Substitutions in a nanobody against a thiamine-binding protein domain

The target is a thiamine-binding protein domain-containing protein from Synergistales.

Target sequence: MRPLEKTVSCELAFLPVGEGDYGAAVDEVLAMVKNSGLEYSVGPMSTFLRGGRSDVWRLLSEVDAAMADRCKFVMDIRFSNVCGCE

Starting nanobody, numbered sequentially along the chain: EVQLVESGGGLVQTGGSLRLSCTASGSLSYFPYMGWYRQVPGTQYELVAGITFSGTTTYEDSVKGRFTISRDNAKNTLYLQMNSLKPEDTGMYYCAGRRAGSDDLSWGQGTQVTVSS

Modelled complex:
């Protein structure tokens, strides 16, 4: 049966920019992904996410809010409701 | 407008414990990220501990193992359990949160923590 909320997918690349310890920042973001409850797969260029629409946007909001004072970054986001069909 | 109200500060001896609380109220109190900041007089604020809505935590190195941040999302309340307190922990402690898409932290008014030797 379908969940209460339709499943969506997202590719997230968190790209620290400028000077700093890129590894530490990426590790913090990965911890947030791992704690999100979403299905995820860490790839060499990006992380795939799949789950409820609100859960995916909550994770993206948490990454943005937590990292805003940690480093300069680009979040490259590809969001789709096509890959989450039943 | 959201309001953040801290409580639980006070005077405590070295080695003692305190628990700070911060309750968010107002028209929009969802914070994907919250934290405790402290200020040494005449200096900038520094992050003590932070936590996401989903529970991912970060700690300043000097407080790791002694302080524990937590949040109760149902009560819109942020906590800081401070154990093994040292005189160096003395300062004004502020609750702060960042709303989704906001450039700025929302700040409480602060609560004083004083650790005597």
């Amino acid at each position: 049966m379908r969940p209460l909320e339709k499943t969506v997918s997202c590719e997230l690349a968190f790209l620290p920019v400028g000077e700093g310890d890129y590894g530490a920042a990426v590790d913090e973001v990965l911890a947030m992904v791992k704690n999100s409850g979403l299905e995820y797969s860490v790839g060499p260029m990006s992380t795939f996410l799949r789950g409820g629409r609100s859960d995916v946007w909550r994770l993206l909001s948490e990454v943005d809010a937590a990292m805003a004072d940690r480093c300069k970054f680009v979040m490259d986001i590809r969001f789709s409701n096509v890959c989450g069909c039943e | 407008e959201v309001q953040l109200v801290e409580s639980g500060g006070g005077l405590v001896q070295t080695g003692g414990s305190l628990r700070l609380s911060c309750t968010a109220s107002g028209s929009l109190s969802y914070f994907p990220y919250m934290g405790w900041y402290r200020q040494v007089p005449g200096t900038q604020y520094e992050l003590v501990a932070g936590i996401t809505f989903s529970g991912t935590t970060t700690y300043e190195d000097s407080v790791k193992g002694r302080f524990t941040i937590s949040r109760d999302n149902a009560k819109n309340t942020l906590y800081l359990q401070m154990n093994s307190l040292k005189p160096e922990d003395t300062g004004m402690y502020y609750c702060a949160g960042r709303r989704a898409g906001s450039d700025d932290l929302s700040w409480g008014q602060g609560t004083q923590v004083t650790v005597s030797s």

None of these binders has been made or tested; all structures and binding effects are computed.

1. Problem: Binder P32, in CDR1, rests against target helix residues S61, E62 and A65. Does P32F tighten or loosen predicted binding? Solution: It loosens it, by the look of it. The mutant has no reliable pose, so its contacts are unknown. A phenyl ring may be too bulky where compact proline lies against the helix.

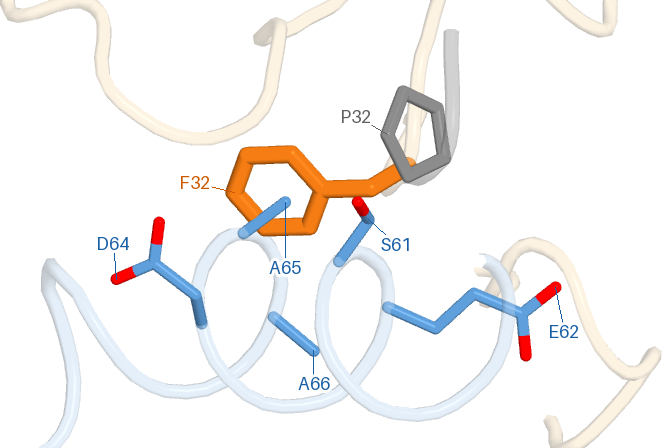
P32F laid onto the earlier pose near target S61, E62 and A65, with the old side chain gray, the new one orange and target residues blue. These views use one predicted model apiece and draw its polar contacts as dashes; the description keeps to bonds found in a majority of the models.

2. Problem: Binder T56, in CDR2, touches target A31 and M32 and hydrogen-bonds to N35. Describe the change in predicted affinity when T56L is combined with P32K. Solution: Predicted affinity falls, and the mutant cannot be placed with confidence. Leucine lacks threonine's hydroxyl, and lysine puts a long, charged chain in proline's place, but neither substitution can be singled out.

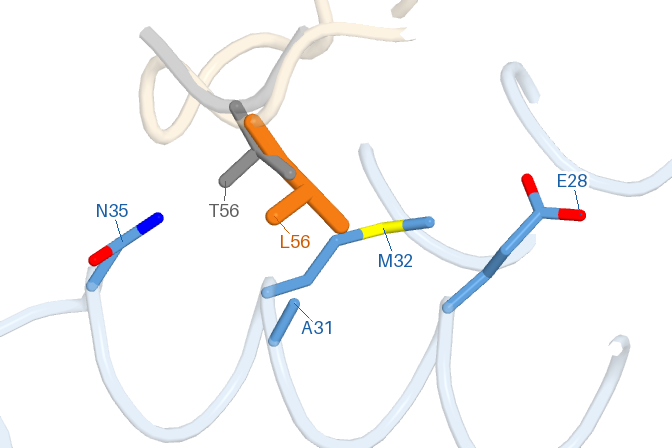
T56L laid onto the earlier pose near target A31, M32 and N35.

3. Problem: Binder F53, in CDR2, leans on target R58. Is F53S likely to harm binding? Solution: No, it is likely neutral. Serine gives up that contact and hydrogen-bonds to target E62, so one interaction may offset the other. The starting design remains the best design so far.

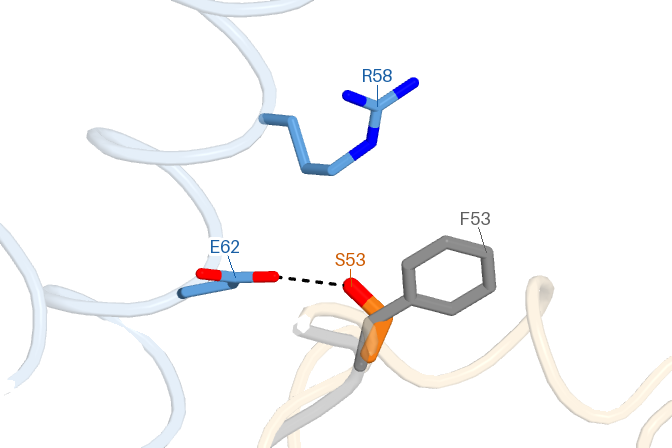
F53S with target R58 and E62.

4. Problem: Binder Y33, in CDR1, covers target A65 and A66. How does Y33S stack up against the best design so far on predicted binding? Solution: It falls behind, with no dependable pose. Alanines leave a low, nonpolar patch on the helix, which a ring can cover and serine probably cannot.

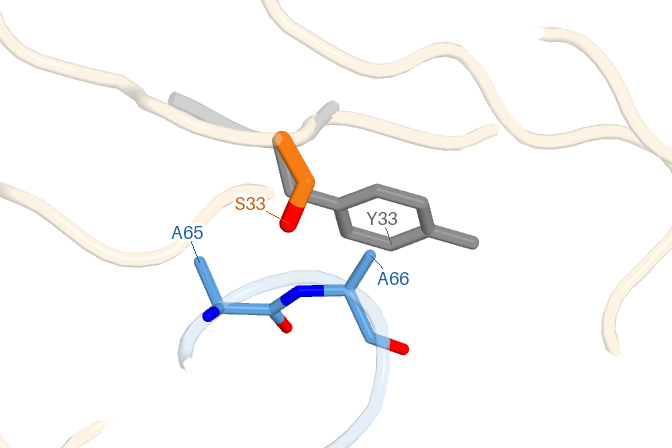
Y33S laid onto the earlier pose near target A65 and A66.

5. Problem: Binder T52, in CDR2, sits against target M32 and E62. Is the T52N mutant worth pursuing for binding? Solution: No, it is predicted to bind worse, and its placement is uncertain. Threonine's small, branched shape and methyl group may suit the methionine better than a polar amide does.

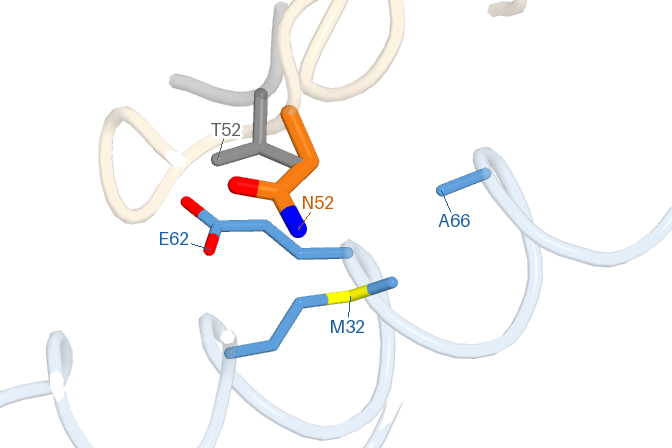
T52N laid onto the earlier pose near target M32 and E62.

6. Problem: Binder P32 lies against target S61, E62 and A65. With P32Y, is modelled binding tightened or loosened? Solution: Loosened, it appears, and no trustworthy pose emerges. Tyrosine offers a hydroxyl that phenylalanine lacks, but it probably brings the same excess bulk.

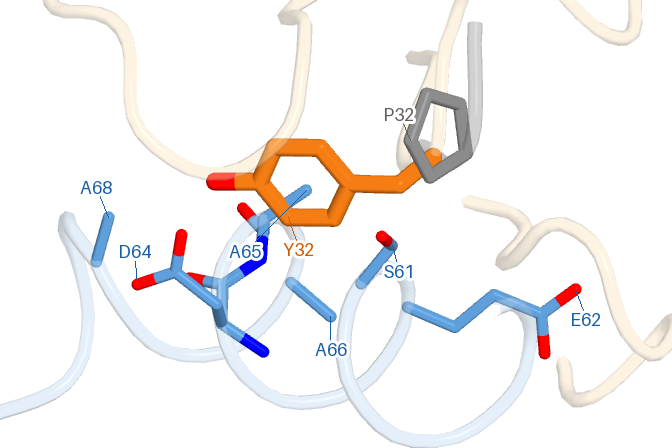
P32Y laid onto the earlier pose near target S61, E62 and A65.

7. Problem: Binder T52 touches target M32 and E62. What does T52R do to predicted affinity? Solution: Predicted affinity falls, and the pose is unresolved. Arginine could in principle pair with E62, but this result and T52N together suggest a snug site that is ill suited to larger polar side chains.

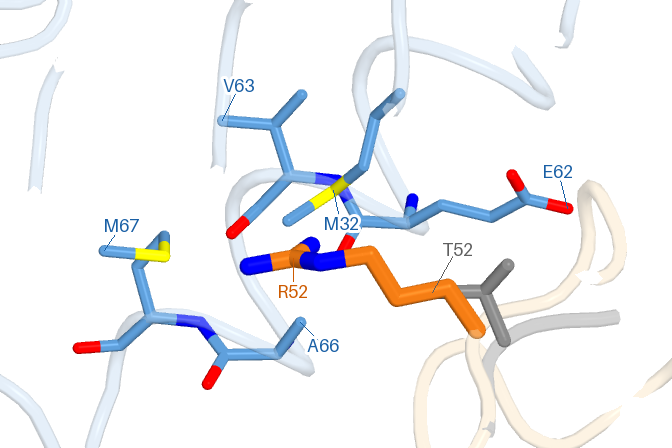
T52R laid onto the earlier pose near target M32, E62 and A66.

8. Problem: Binder L105, in CDR3, only grazes target D69. Is L105K likely to be harmful to binding? Solution: No, it is likely beneficial. Lysine forms a salt bridge with D69, giving the carboxylate a charged partner where leucine offers only hydrocarbon. This seems to outweigh the loss of binder R98's hydrogen bond to the backbone of target A65. The mutant becomes the best design so far.

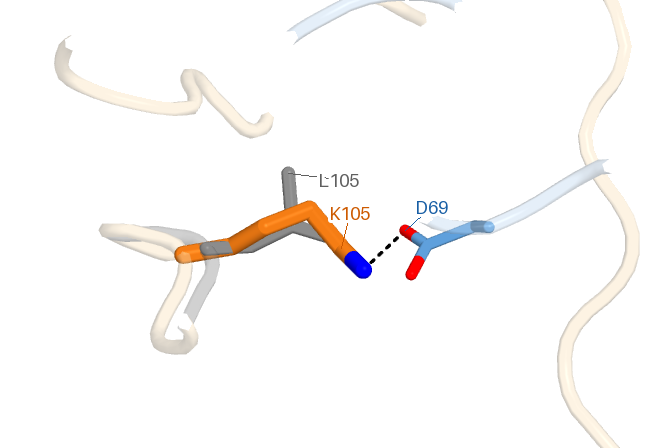
L105K with target D69.

9. Problem: Binder S54, in CDR2, hydrogen-bonds to target E62 through both backbone and side chain. How does S54V compare with the best design so far on predicted binding? Solution: It comes in behind. Valine keeps the backbone bond and touches E62, but the side-chain bond is gone. A carboxylate is probably better served by a hydroxyl than by methyl groups.

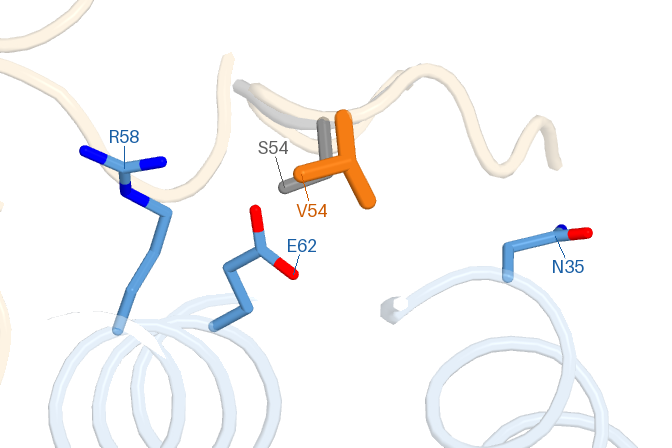
S54V with target N35, R58 and E62.

10. Problem: Binder R98, in CDR3, lies along target A65 and A68 and forms a salt bridge with D69. Is R98N worth pursuing for binding? Solution: No, it is expected to bind worse. Asparagine makes no lasting contact with the target, presumably because it lacks arginine's reach and charge. Elsewhere, binder T58 trades its hydrogen bond to target E28 for simple packing.

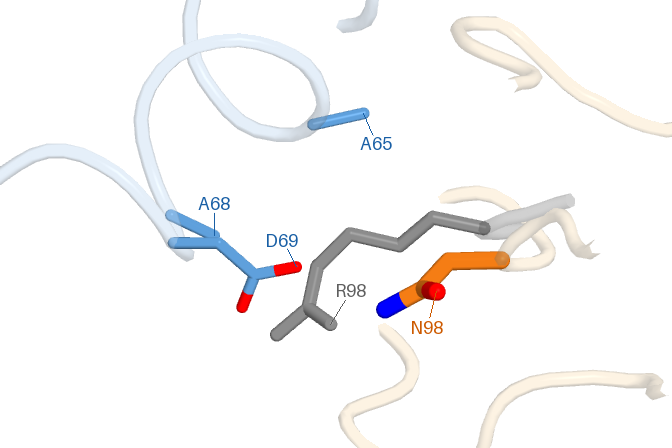
R98N with target A65, A68 and D69.

11. Problem: Binder T58, in CDR2, hydrogen-bonds to target E28. Does T58I tighten or loosen predicted binding? Solution: It tightens it, by the look of it. Isoleucine loses the hydrogen bond and nestles against E28. An exposed hydrogen bond competes with water and may be worth less than the added nonpolar contact, though the contacts alone do not settle this. T58I joins L105K in the best design so far.

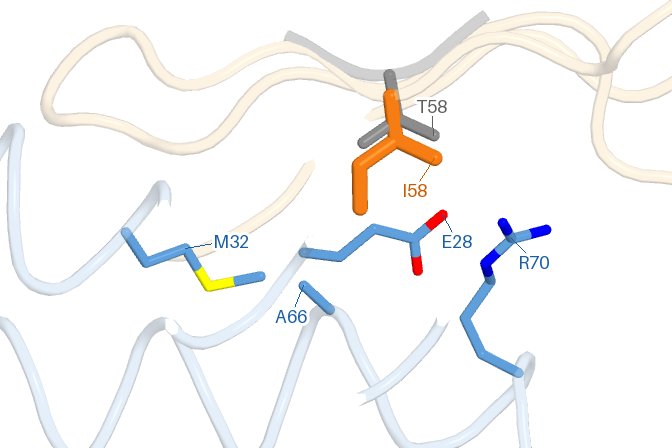
Binder T58I with target E28, M32, A66 and R70.

12. Problem: Binder T56 touches target A31 and M32 and hydrogen-bonds to N35. Describe the change in predicted affinity resulting from T56F. Solution: Predicted affinity falls. The ring touches the same residues but cannot make the hydrogen bond. Binder T52 also loses contact with target M32, and binder I58 with target E28, suggesting that the bulk pushes CDR2 away from the helix.

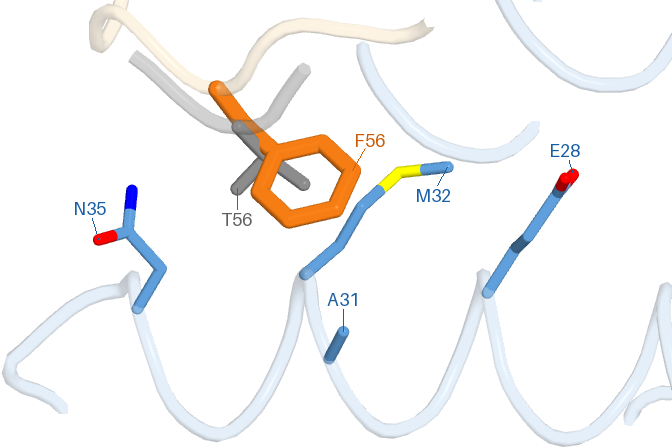
T56F with target E28, A31, M32 and N35.

13. Problem: Binder P32 still meets target S61, E62 and A65. With L105K and T58I now present, is P32F likely to harm binding? Solution: Yes, it is predicted to be very harmful. The ring keeps S61 and E62 but leaves A65 for target R58. Binder F53 settles against target R58 and E62 while losing a backbone hydrogen bond it has with E62 in the best design so far, and binder R98 regains its bond to the A65 backbone. The new contacts probably reflect a strained rearrangement around an oversized side chain.

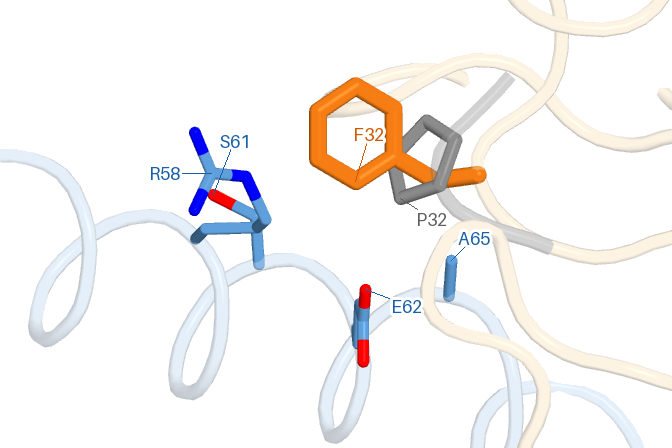
P32F with target R58, S61, E62 and A65.

14. Problem: Binder Y33 covers target A65 and A66, while binder R99, in CDR3, has no stable contact with the target. How does a mutant with both Y33F and R99A stack up against the best design so far on predicted binding? Solution: It moves ahead. F33 covers the same alanines and A99 makes no lasting contact, so the contacts do not explain the gain. Given Y33S, the ring seems to matter more than the hydroxyl, but neither substitution can take the credit alone. Both are carried forward.

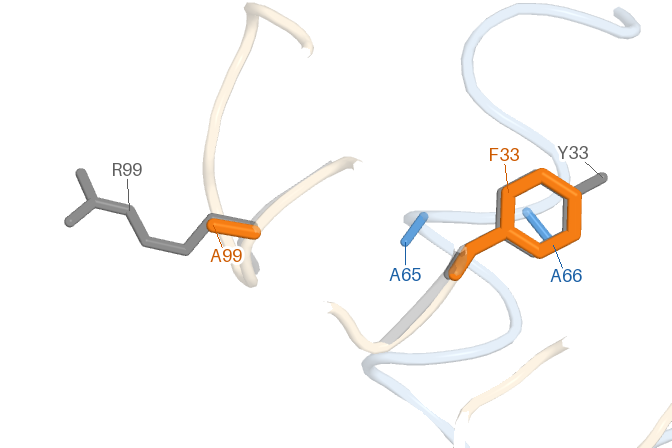
The Y33F and R99A mutant with target A65 and A66.

15. Problem: Binder P32 rests on target S61, E62 and A65. Is P32I worth pursuing? Solution: Not for binding, which is predicted to be about unchanged, so proline stays. Isoleucine keeps S61 and E62 but not A65. Binder R98 loses its contact with target A68 and its salt bridge to D69, while binder Y37 gains a hydrogen bond to D69 and binder F53 meets target R58. These shifts may cancel, and an aliphatic side chain seems easier to accommodate than an aromatic one.

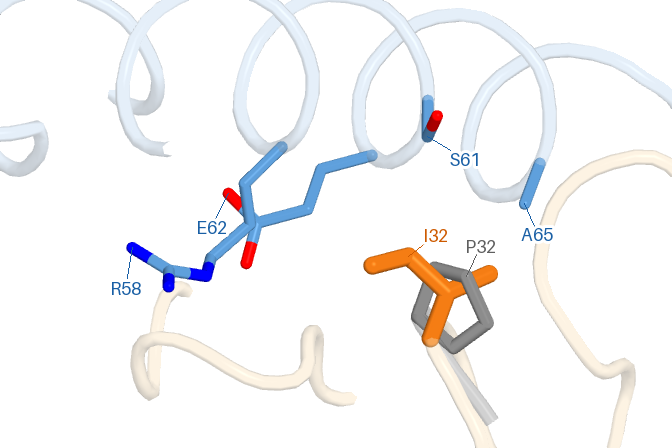
P32I with target R58, S61, E62 and A65.

16. Problem: Binder P32 keeps its contacts with target S61, E62 and A65 in the best design so far. In this background, does P32Y tighten or loosen predicted binding? Solution: It loosens it greatly, by all appearances. Like phenylalanine, tyrosine touches target R58, S61 and E62 but not A65, and binder F53 comes against target R58 and E62. Aromatic residues at position 32 fare badly in every background tried, which points to a shortage of room.

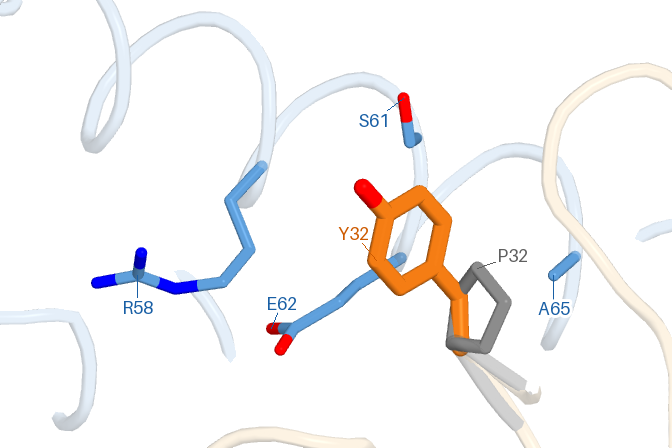
P32Y with target R58, S61, E62 and A65.

17. Problem: Binder G55, in CDR2, has no consistent contact with the target. How does predicted affinity change with G55Q? Solution: It holds steady. Glutamine just brushes target N35, and binder F53 picks up contact with target R58. The position probably lies at the rim of the interface, where a longer side chain adds little. The substitution is not kept.

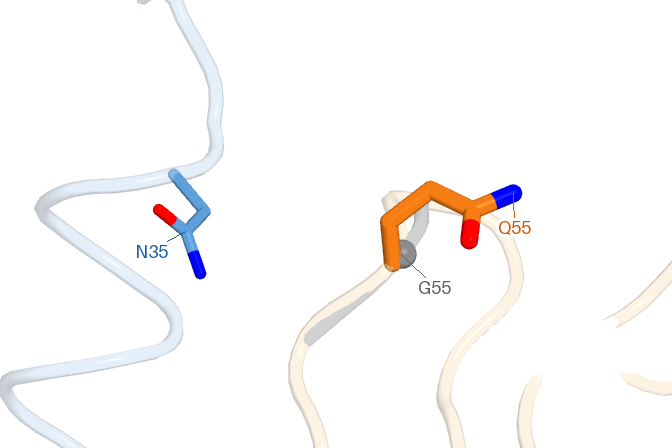
G55Q with target N35.

The best design overall is mutant 14, which carries Y33F, T58I, R99A and L105K. It is predicted to bind far better than the starting nanobody, with moderate confidence in the modelled interface.

Final sequence: EVQLVESGGGLVQTGGSLRLSCTASGSLSYFPFMGWYRQVPGTQYELVAGITFSGTTIYEDSVKGRFTISRDNAKNTLYLQMNSLKPEDTGMYYCAGRAAGSDDKSWGQGTQVTVSS

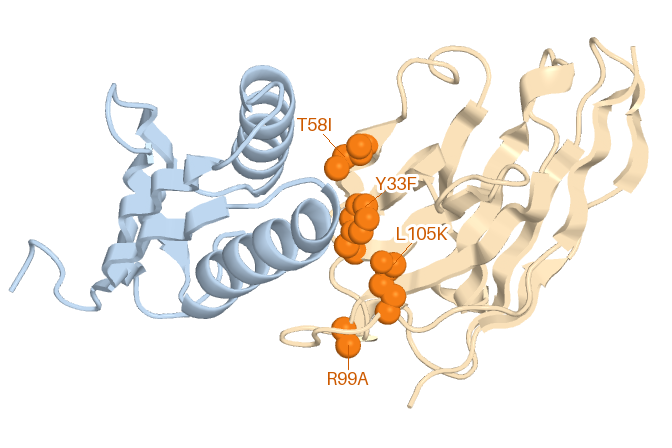
The whole final complex, with the target pale blue, the binder pale orange and side chains that differ from the start as orange spheres.

Against this target's helical surface, the predictions favor positive charge at D69, supplied by the long side chains of binder R98 and K105. They favor an aromatic ring at binder position 33 over target A65 and A66, and a compact residue at binder 32 against target S61 and E62, where proline serves and isoleucine is tolerated.

In CDR2, the predictions favor small hydroxyl-bearing residues: T52 against target M32 and E62, S54 bonded to E62, and T56 lying on A31 and M32 while bonded to N35. At binder 58, isoleucine is preferred to threonine beside target E28. Framework L47 also touches target R70, though its contribution is untested. Binder positions 53 and 55 accept the substitutions tried without predicted gain.

The changes to avoid, according to the predictions, are aromatic bulk at binder 32 or 56, larger polar residues at 52, loss of the ring at 33 or the hydroxyl at 54, and a short, neutral residue at 98.